Side chains at the interface of a minibinder and a DUF1364 domain-containing protein

The target was a DUF1364 domain-containing protein with this sequence: MIKSVKIRESARNEACSLRVHPQCQDGETVVFCHLQSNYRGMGFKSPDLFGVYGCNWCHSWLDSGKVDMHDQMRALQETQMKLYEKELIQVK

The starting binder was: MEIEFEGYKIEVPDDDDEVAAGVAGIAFILLQKLFKSHGDNPEEFEEKFKKYMAEMQEFADRVEKALEEEKKKKQ

Modelled complex:
């Protein structure tokens, strides 16, 4: 499994990228939330590639299937841009 | 050992953080290309995103296997 503690911990005190729940909040409850895979059972287990910054409220909706794919894609792009800005990913 | 994906090459050292950063970098590049290439059809865009995730997961598995092989060589 490809994973990185540095990437997961980068969510500390960041803005929530999901921004779908009415009680959405930045900062203290924001964690690195893994997106659901539609190809489970194929042996691919690299959740740190598909994580988004999400507060506890938005995270609960993500895990409940209440976040549509468009919002997931937007959040993924925003999170990856932050990782790039923090120099936690390498672009060759 | 090098692994190639979509014209990008990644060297697979036995350093987990370096490997993760490199794979995430490829994921970043390809996601940007996906956003630039999407059309007006929401279902087509969603299908391309699912395909992107599947292909990146397959690539990550190849890299993980190569990382395990490199660690065996250096023990």
């Amino acid at each position: 499994m490809i994973k990185s503690v540095k990437i997961r911990e980068s969510a500390r005190n960041e803005a929530c990228s999901l921004r779908v729940h009415p009680q959405c909040q930045d900062g203290e409850t924001v964690v690195f939330c893994h997106l659901q895979s539609n190809y489970r059972g194929m042996g691919f287990k690299s959740p740190d590639l598909f994580g988004v910054y999400g507060c506890n409220w938005c995270h609960s909706w993500l895990d409940s299937g209440k976040v549509d794919m468009h919002d997931q894609m937007r959040a993924l792009q925003e999170t990856q841009m932050k990782l790039y800005e923090k120099e936690l990913i390498q672009v060759k | 050992m090098e692994i190639e994906f979509e014209g990008y090459k990644i060297e697979v050292p036995d350093d987990d953080d370096e490997v993760a950063a490199g794979v995430a970098g490829i994921a970043f590049i390809l996601l940007q290309k996906l956003f630039k290439s999407h059309g007006d059809n929401p279902e087509e865009f969603e299908e391309k995103f699912k395909k992107y995730m599947a292909e990146m997961q397959e690539f990550a598995d190849r890299v993980e296997k190569a990382l395990e092989e490199e660690k065996k060589k250096k023990q």

All structures and outcomes here are computed predictions rather than measurements.

The first mutant changed the binder's F to Y at position 28 and Q to E at position 57, which plainly strengthened predicted binding. On the first helix, Y28 kept the phenylalanine's contacts with target Q80, M81, Y84 and I89, but lost V91. On the second helix, Q57 had only grazed the target, whereas E57 lay against its F44, K45 and F50 and hydrogen-bonded to the backbone of K45 and S46. A carboxylate is well suited to accepting bonds from a loop's exposed amides. This mutant became the parent.

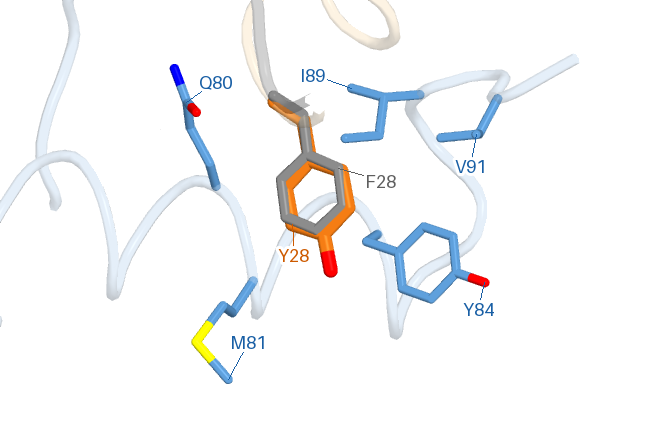
F to Y at position 28 beside target Q80, M81, Y84, I89 and V91, with the old side chain gray, the new one orange and the target blue. Throughout, dashed lines are the polar contacts of just the one model drawn; the text goes by what most predictions agree on, which may be fewer bonds.

Introducing A to Q at position 21 and Y to S at position 52 lowered predicted affinity. Q21 kept its backbone hydrogen bond to target Q90 and reached L88, but S52 gave up the tyrosine's light contacts with target F50, L76 and Q80. Binder D17 also lost a salt bridge to target K6. The parent stayed.

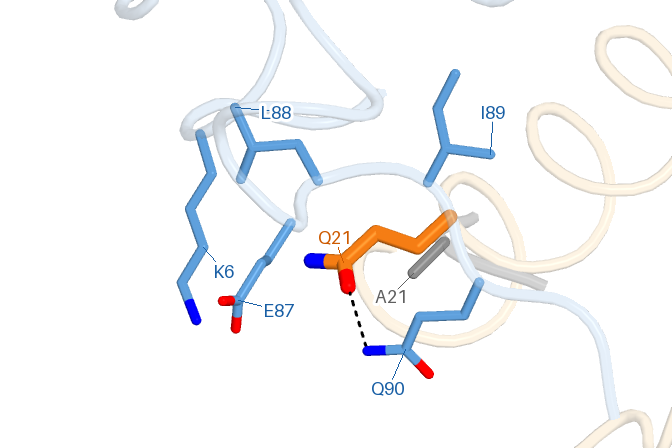
A to Q at position 21, near target L88, I89 and Q90.

A binder carrying E to R at position 18 and V to Y at position 19 fell far below the parent in predicted binding. It could not be placed reliably on the target. E18 had made no lasting contact and V19 only brushed target I2, so the old contacts do not explain the drop.

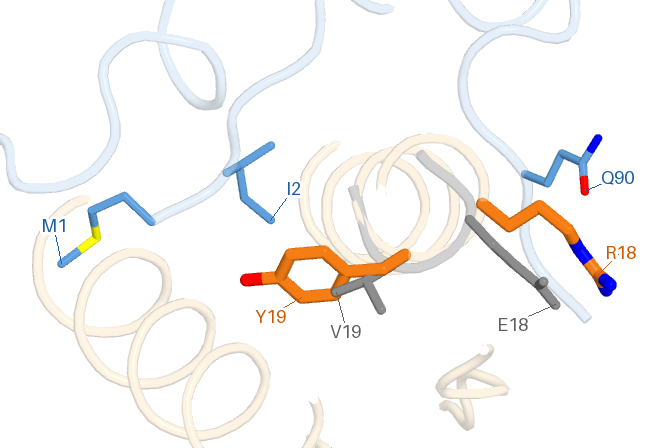
E to R at position 18 and V to Y at position 19, with target M1, I2 and Q90.

Substituting D to Y at position 16 and F to M at position 49 seemed to leave modelled affinity intact. Position 16 lost only a glancing contact with target K3. M49 still met target M69 and M73, though not L76, suggesting that a flexible hydrophobic side chain could stand in for the ring. Neither substitution was kept.

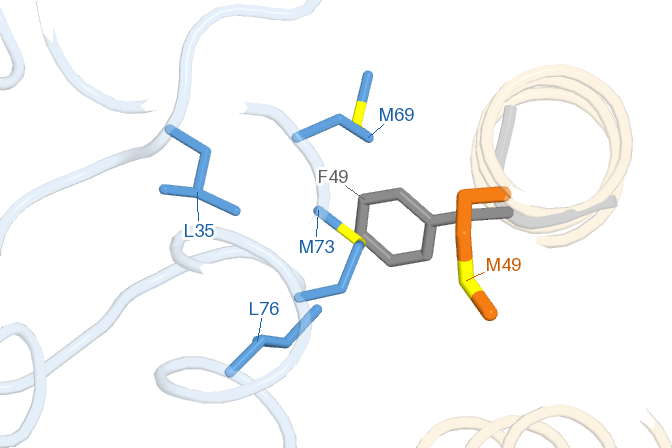
F to M at position 49, near target M69, M73 and L76.

The mutant with A to W at position 24 and Y to V at position 52 was predicted to bind less strongly. A24 had contacted target I89, and W24 added I7, D48 and L49. However, binder V23 lost target L49, and V52 made no lasting contact. The large indole may have crowded its neighbors, or the tyrosine may have been missed.

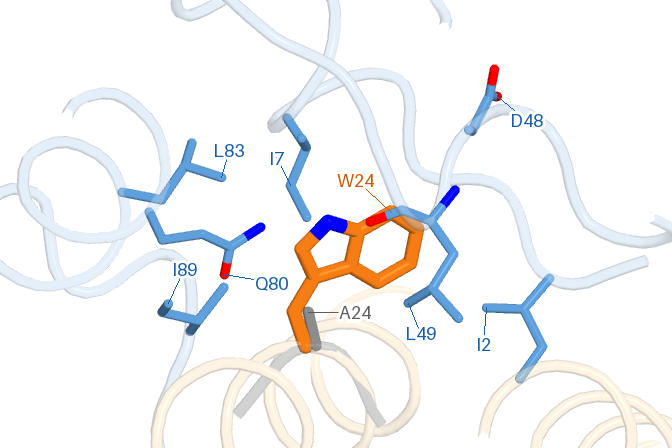
A to W at position 24, among target I7, D48, L49 and I89.

With A to Q at position 21 and Y to F at position 28, the modelled interface bound about as well as the parent's. Q21 added contacts with target L88 and Q90, while F28 kept the tyrosine's partners. Since Q21 was tolerated here, suspicion for the second mutant's decline shifted toward the loss of binder Y52. The parent was retained.

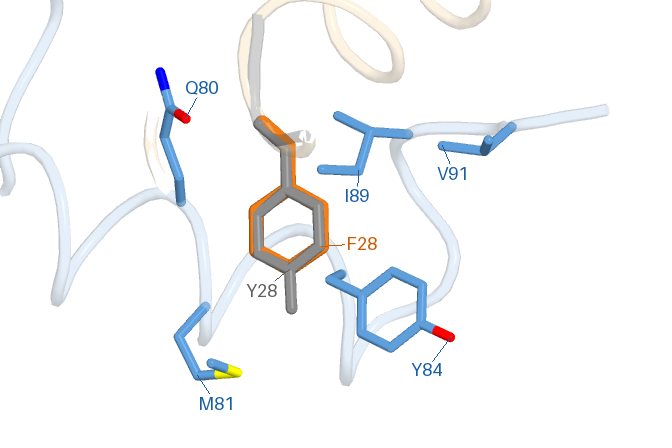
Y to F at position 28, beside target Q80, M81, Y84 and I89.

Changing L to V at position 31 and E to D at position 46 weakened predicted binding. Both substitutions shortened a side chain facing a target helix. V31 still reached target L76 but no longer Q77, while D46 kept target M69. Binder K50 lost M69 as well, so the fit along this helix may have loosened.

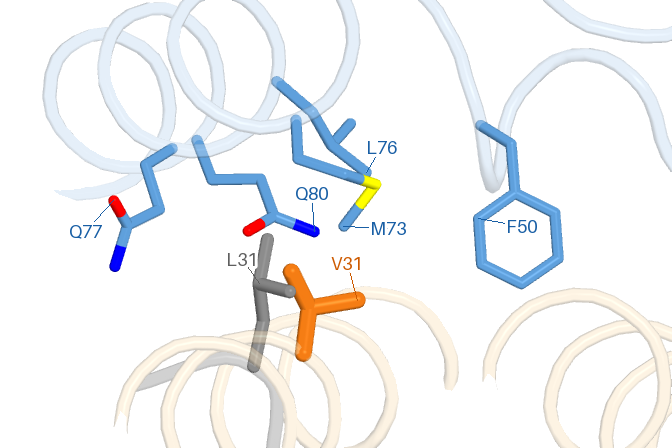
L to V at position 31, near target L76 and Q77.

Introducing G to S at position 25 and Y to L at position 28 reduced computed affinity. S25 gained a hydrogen bond to the backbone of target Q90, but binder A21 lost its own. L28 gained target V91 and gave up M81, perhaps because leucine covered this largely hydrophobic patch less fully than a ring.

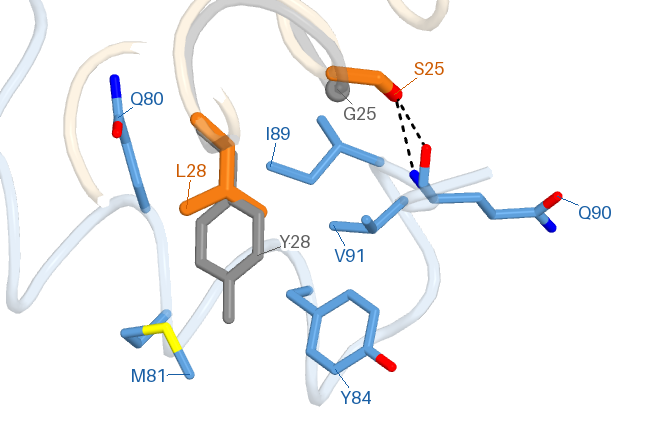
G to S at position 25 and Y to L at position 28, with target M81, Y84, Q90 and V91.

A binder with G to F at position 25 and D to Y at position 61 did far worse than the parent in predicted binding. Both rings found partners: F25 met target Y84, I89, Q90 and V91, and Y61 met target F44. Yet binder I29 lost target V91 and binder M53 lost F44. The added bulk may have displaced existing packing, particularly where glycine had left room for the target's tail.

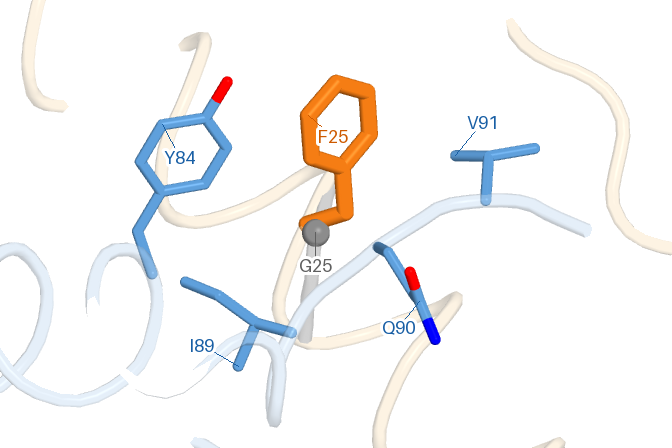
G to F at position 25, against target Y84, I89, Q90 and V91.

Substituting Y to V at position 28 and E to K at position 57 appeared to diminish modelled affinity severely, and no dependable complex emerged. Valine lacks the reach of the ring that had spanned target Q80 to I89. Lysine cannot accept backbone hydrogen bonds and would bring positive charge near target K45. Either could have caused the decline.

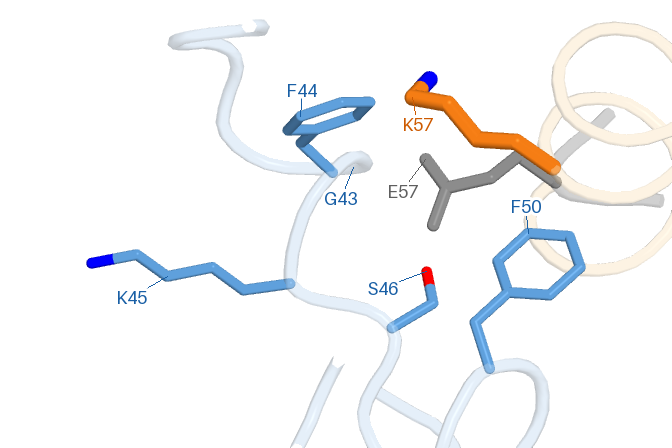
E to K at position 57, by target F44, K45, S46 and F50.

The mutant with L to V at position 31 and F to Y at position 35 was expected to bind less strongly. Y35 kept the phenylalanine's contacts with target M73 and Q77, whereas V31 again lost Q77. Two weaker mutants now shared V31, suggesting that leucine's length mattered, although valine was never tested alone.

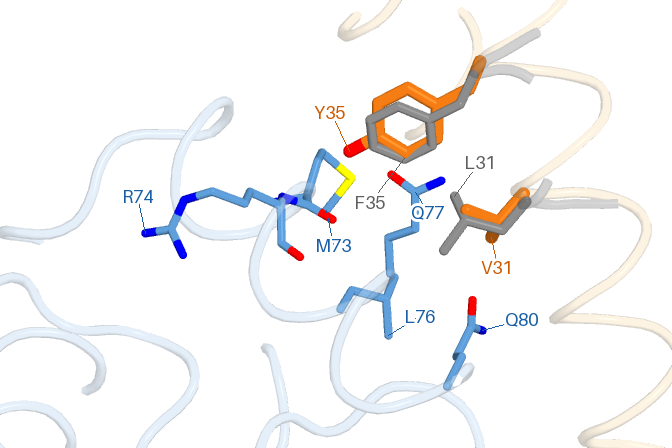
L to V at position 31 and F to Y at position 35, facing target M73, L76 and Q77.

With Y to F at position 28 and F to L at position 35, predicted binding was essentially unchanged. F28 covered the same target patch plus V91, and L35 still rested on target M73 and Q77. Position 35 apparently did not require a ring. The parent stayed.

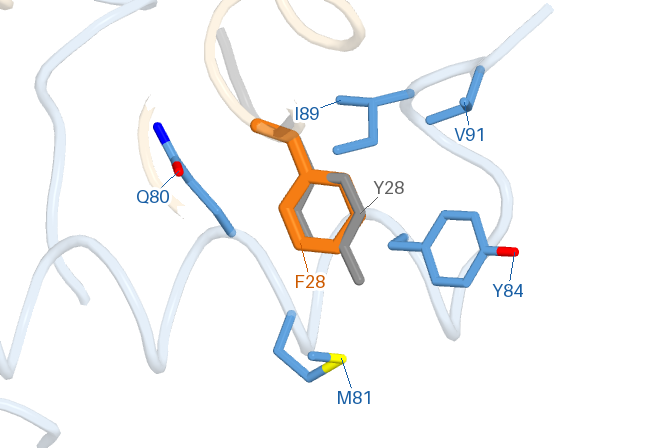
Y to F at position 28, with target Q80, M81, Y84, I89 and V91.

Changing I to V at position 10 and Y to F at position 28 left predicted binding about where it was. Position 10, on the binder's second strand, made no lasting contact in either form, and F28 again added target V91. The tyrosine hydroxyl thus looked dispensable, pointing to E57 as the likelier source of the first mutant's gain. Neither substitution was kept.

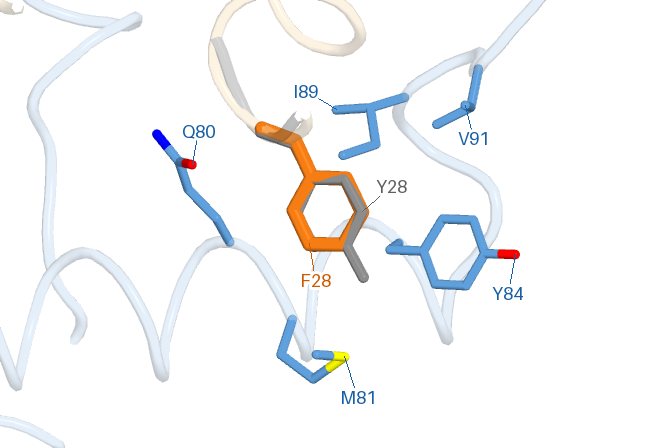
Y to F at position 28, near target Q80, M81, Y84, I89 and V91.

Introducing M to W at position 56 and E to S at position 57 sharply lowered predicted affinity, leaving the binder's placement uncertain. M56 had rested on target F50, where tryptophan may have been too large. Serine was probably too short to replace glutamate's bonds to the target loop.

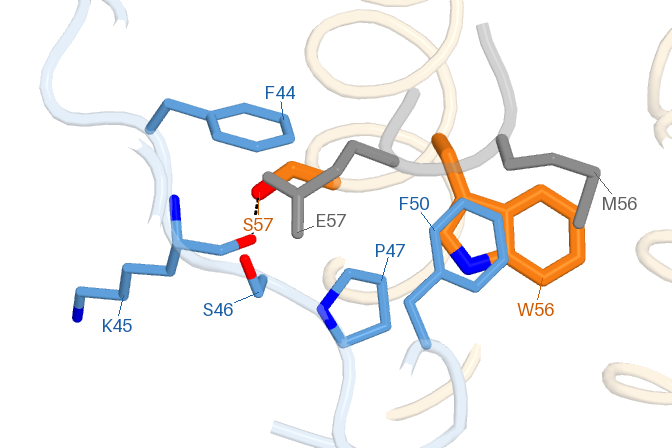
M to W at position 56 and E to S at position 57, beside target F44, K45, S46 and F50.

A binder carrying E to I at position 57 and V to W at position 63 trailed the parent badly in predicted binding, again without a reliable complex. Isoleucine's side chain cannot form hydrogen bonds, and tryptophan added bulk where V63 had met target I2. Every replacement of E57 had now accompanied a large drop, though always with a second substitution.

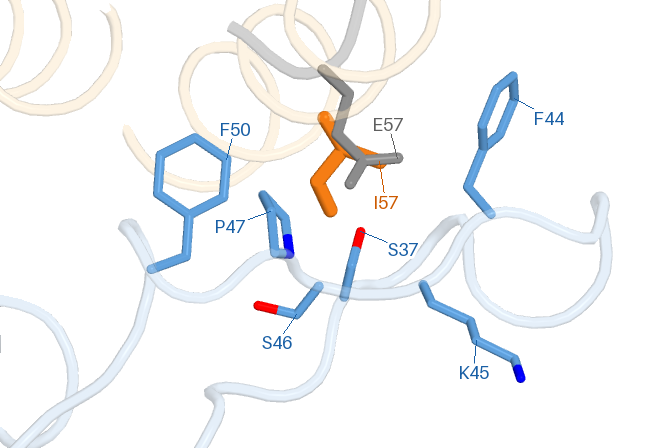
E to I at position 57, near target F44, K45, S46 and F50.

Substituting D to E at position 17 and A to I at position 24 plainly enhanced modelled affinity. The longer E17 traded a salt bridge with target K6 for hydrogen bonds to S4 and the backbone of V5 and K6. I24 kept target I89 and added L49, plausibly filling hydrophobic space without tryptophan's bulk. The credit could not be divided, and both passed into the new parent.

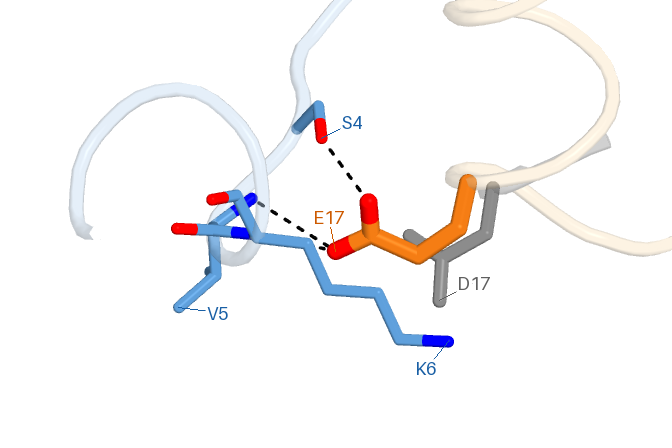
D to E at position 17, beside target S4, V5 and K6.

The mutant with I to A at position 10 and S to K at position 37 was predicted to bind more strongly still. A10 only skimmed target Q90, and position 37 made no lasting contact before or after, so direct contacts do not explain the gain. Binder E11 formed a backbone hydrogen bond with target Q90 and binder A60 reached target I2, perhaps reflecting a small shift in fit. Both substitutions were kept.

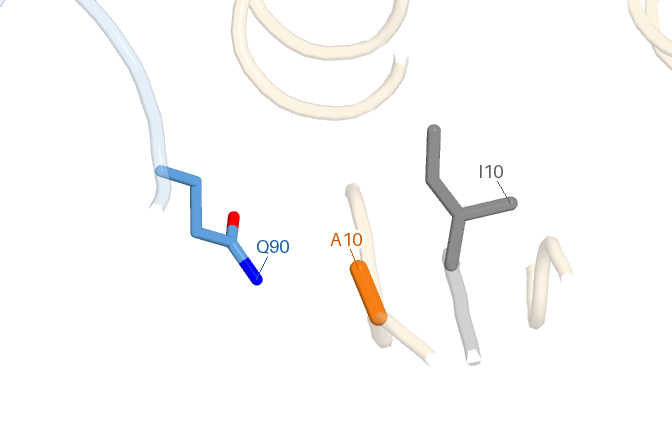
I to A at position 10, near target Q90.

That mutant was the best overall, with a confidently modelled interface and far better predicted binding than the start. It carried A10, E17, I24, Y28, K37 and E57: MEIEFEGYKAEVPDDDEEVAAGVIGIAYILLQKLFKKHGDNPEEFEEKFKKYMAEMEEFADRVEKALEEEKKKKQ

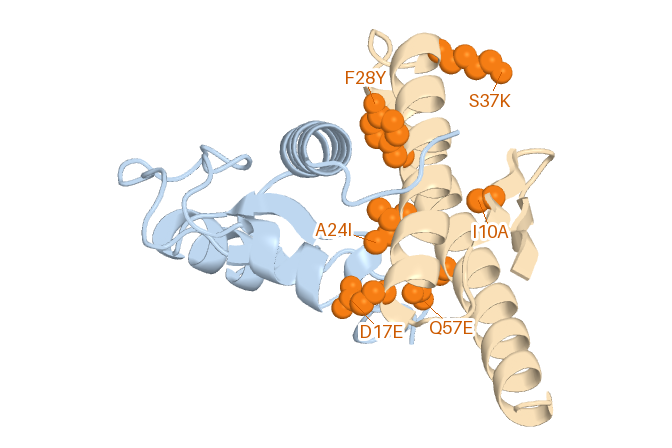
The final complex, with the target pale blue, the binder pale orange and side chains that differ from the start as orange spheres.

The predictions favor a hydrophobic binder face with glutamates that reach the target's backbone: position 57 at target K45 and S46, and position 17 at V5 and K6. Between them, they favor isoleucine at position 24 against target L49 and I89, and either Y or F at position 28 over target Q80, M81, Y84 and I89. Along the target helix from M69 to Q77, they favor leucine at position 31, with F or L at position 35 and F or M at position 49. They also favor retaining binder G25 and Y52.

The changes to avoid, judged only from paired substitutions, are replacing E57, shrinking positions 28 or 31, putting large rings at positions 24, 25, 56, 61 or 63, and combining R18 with Y19. Extra contacts did not reliably improve predicted binding, especially when neighboring residues lost theirs.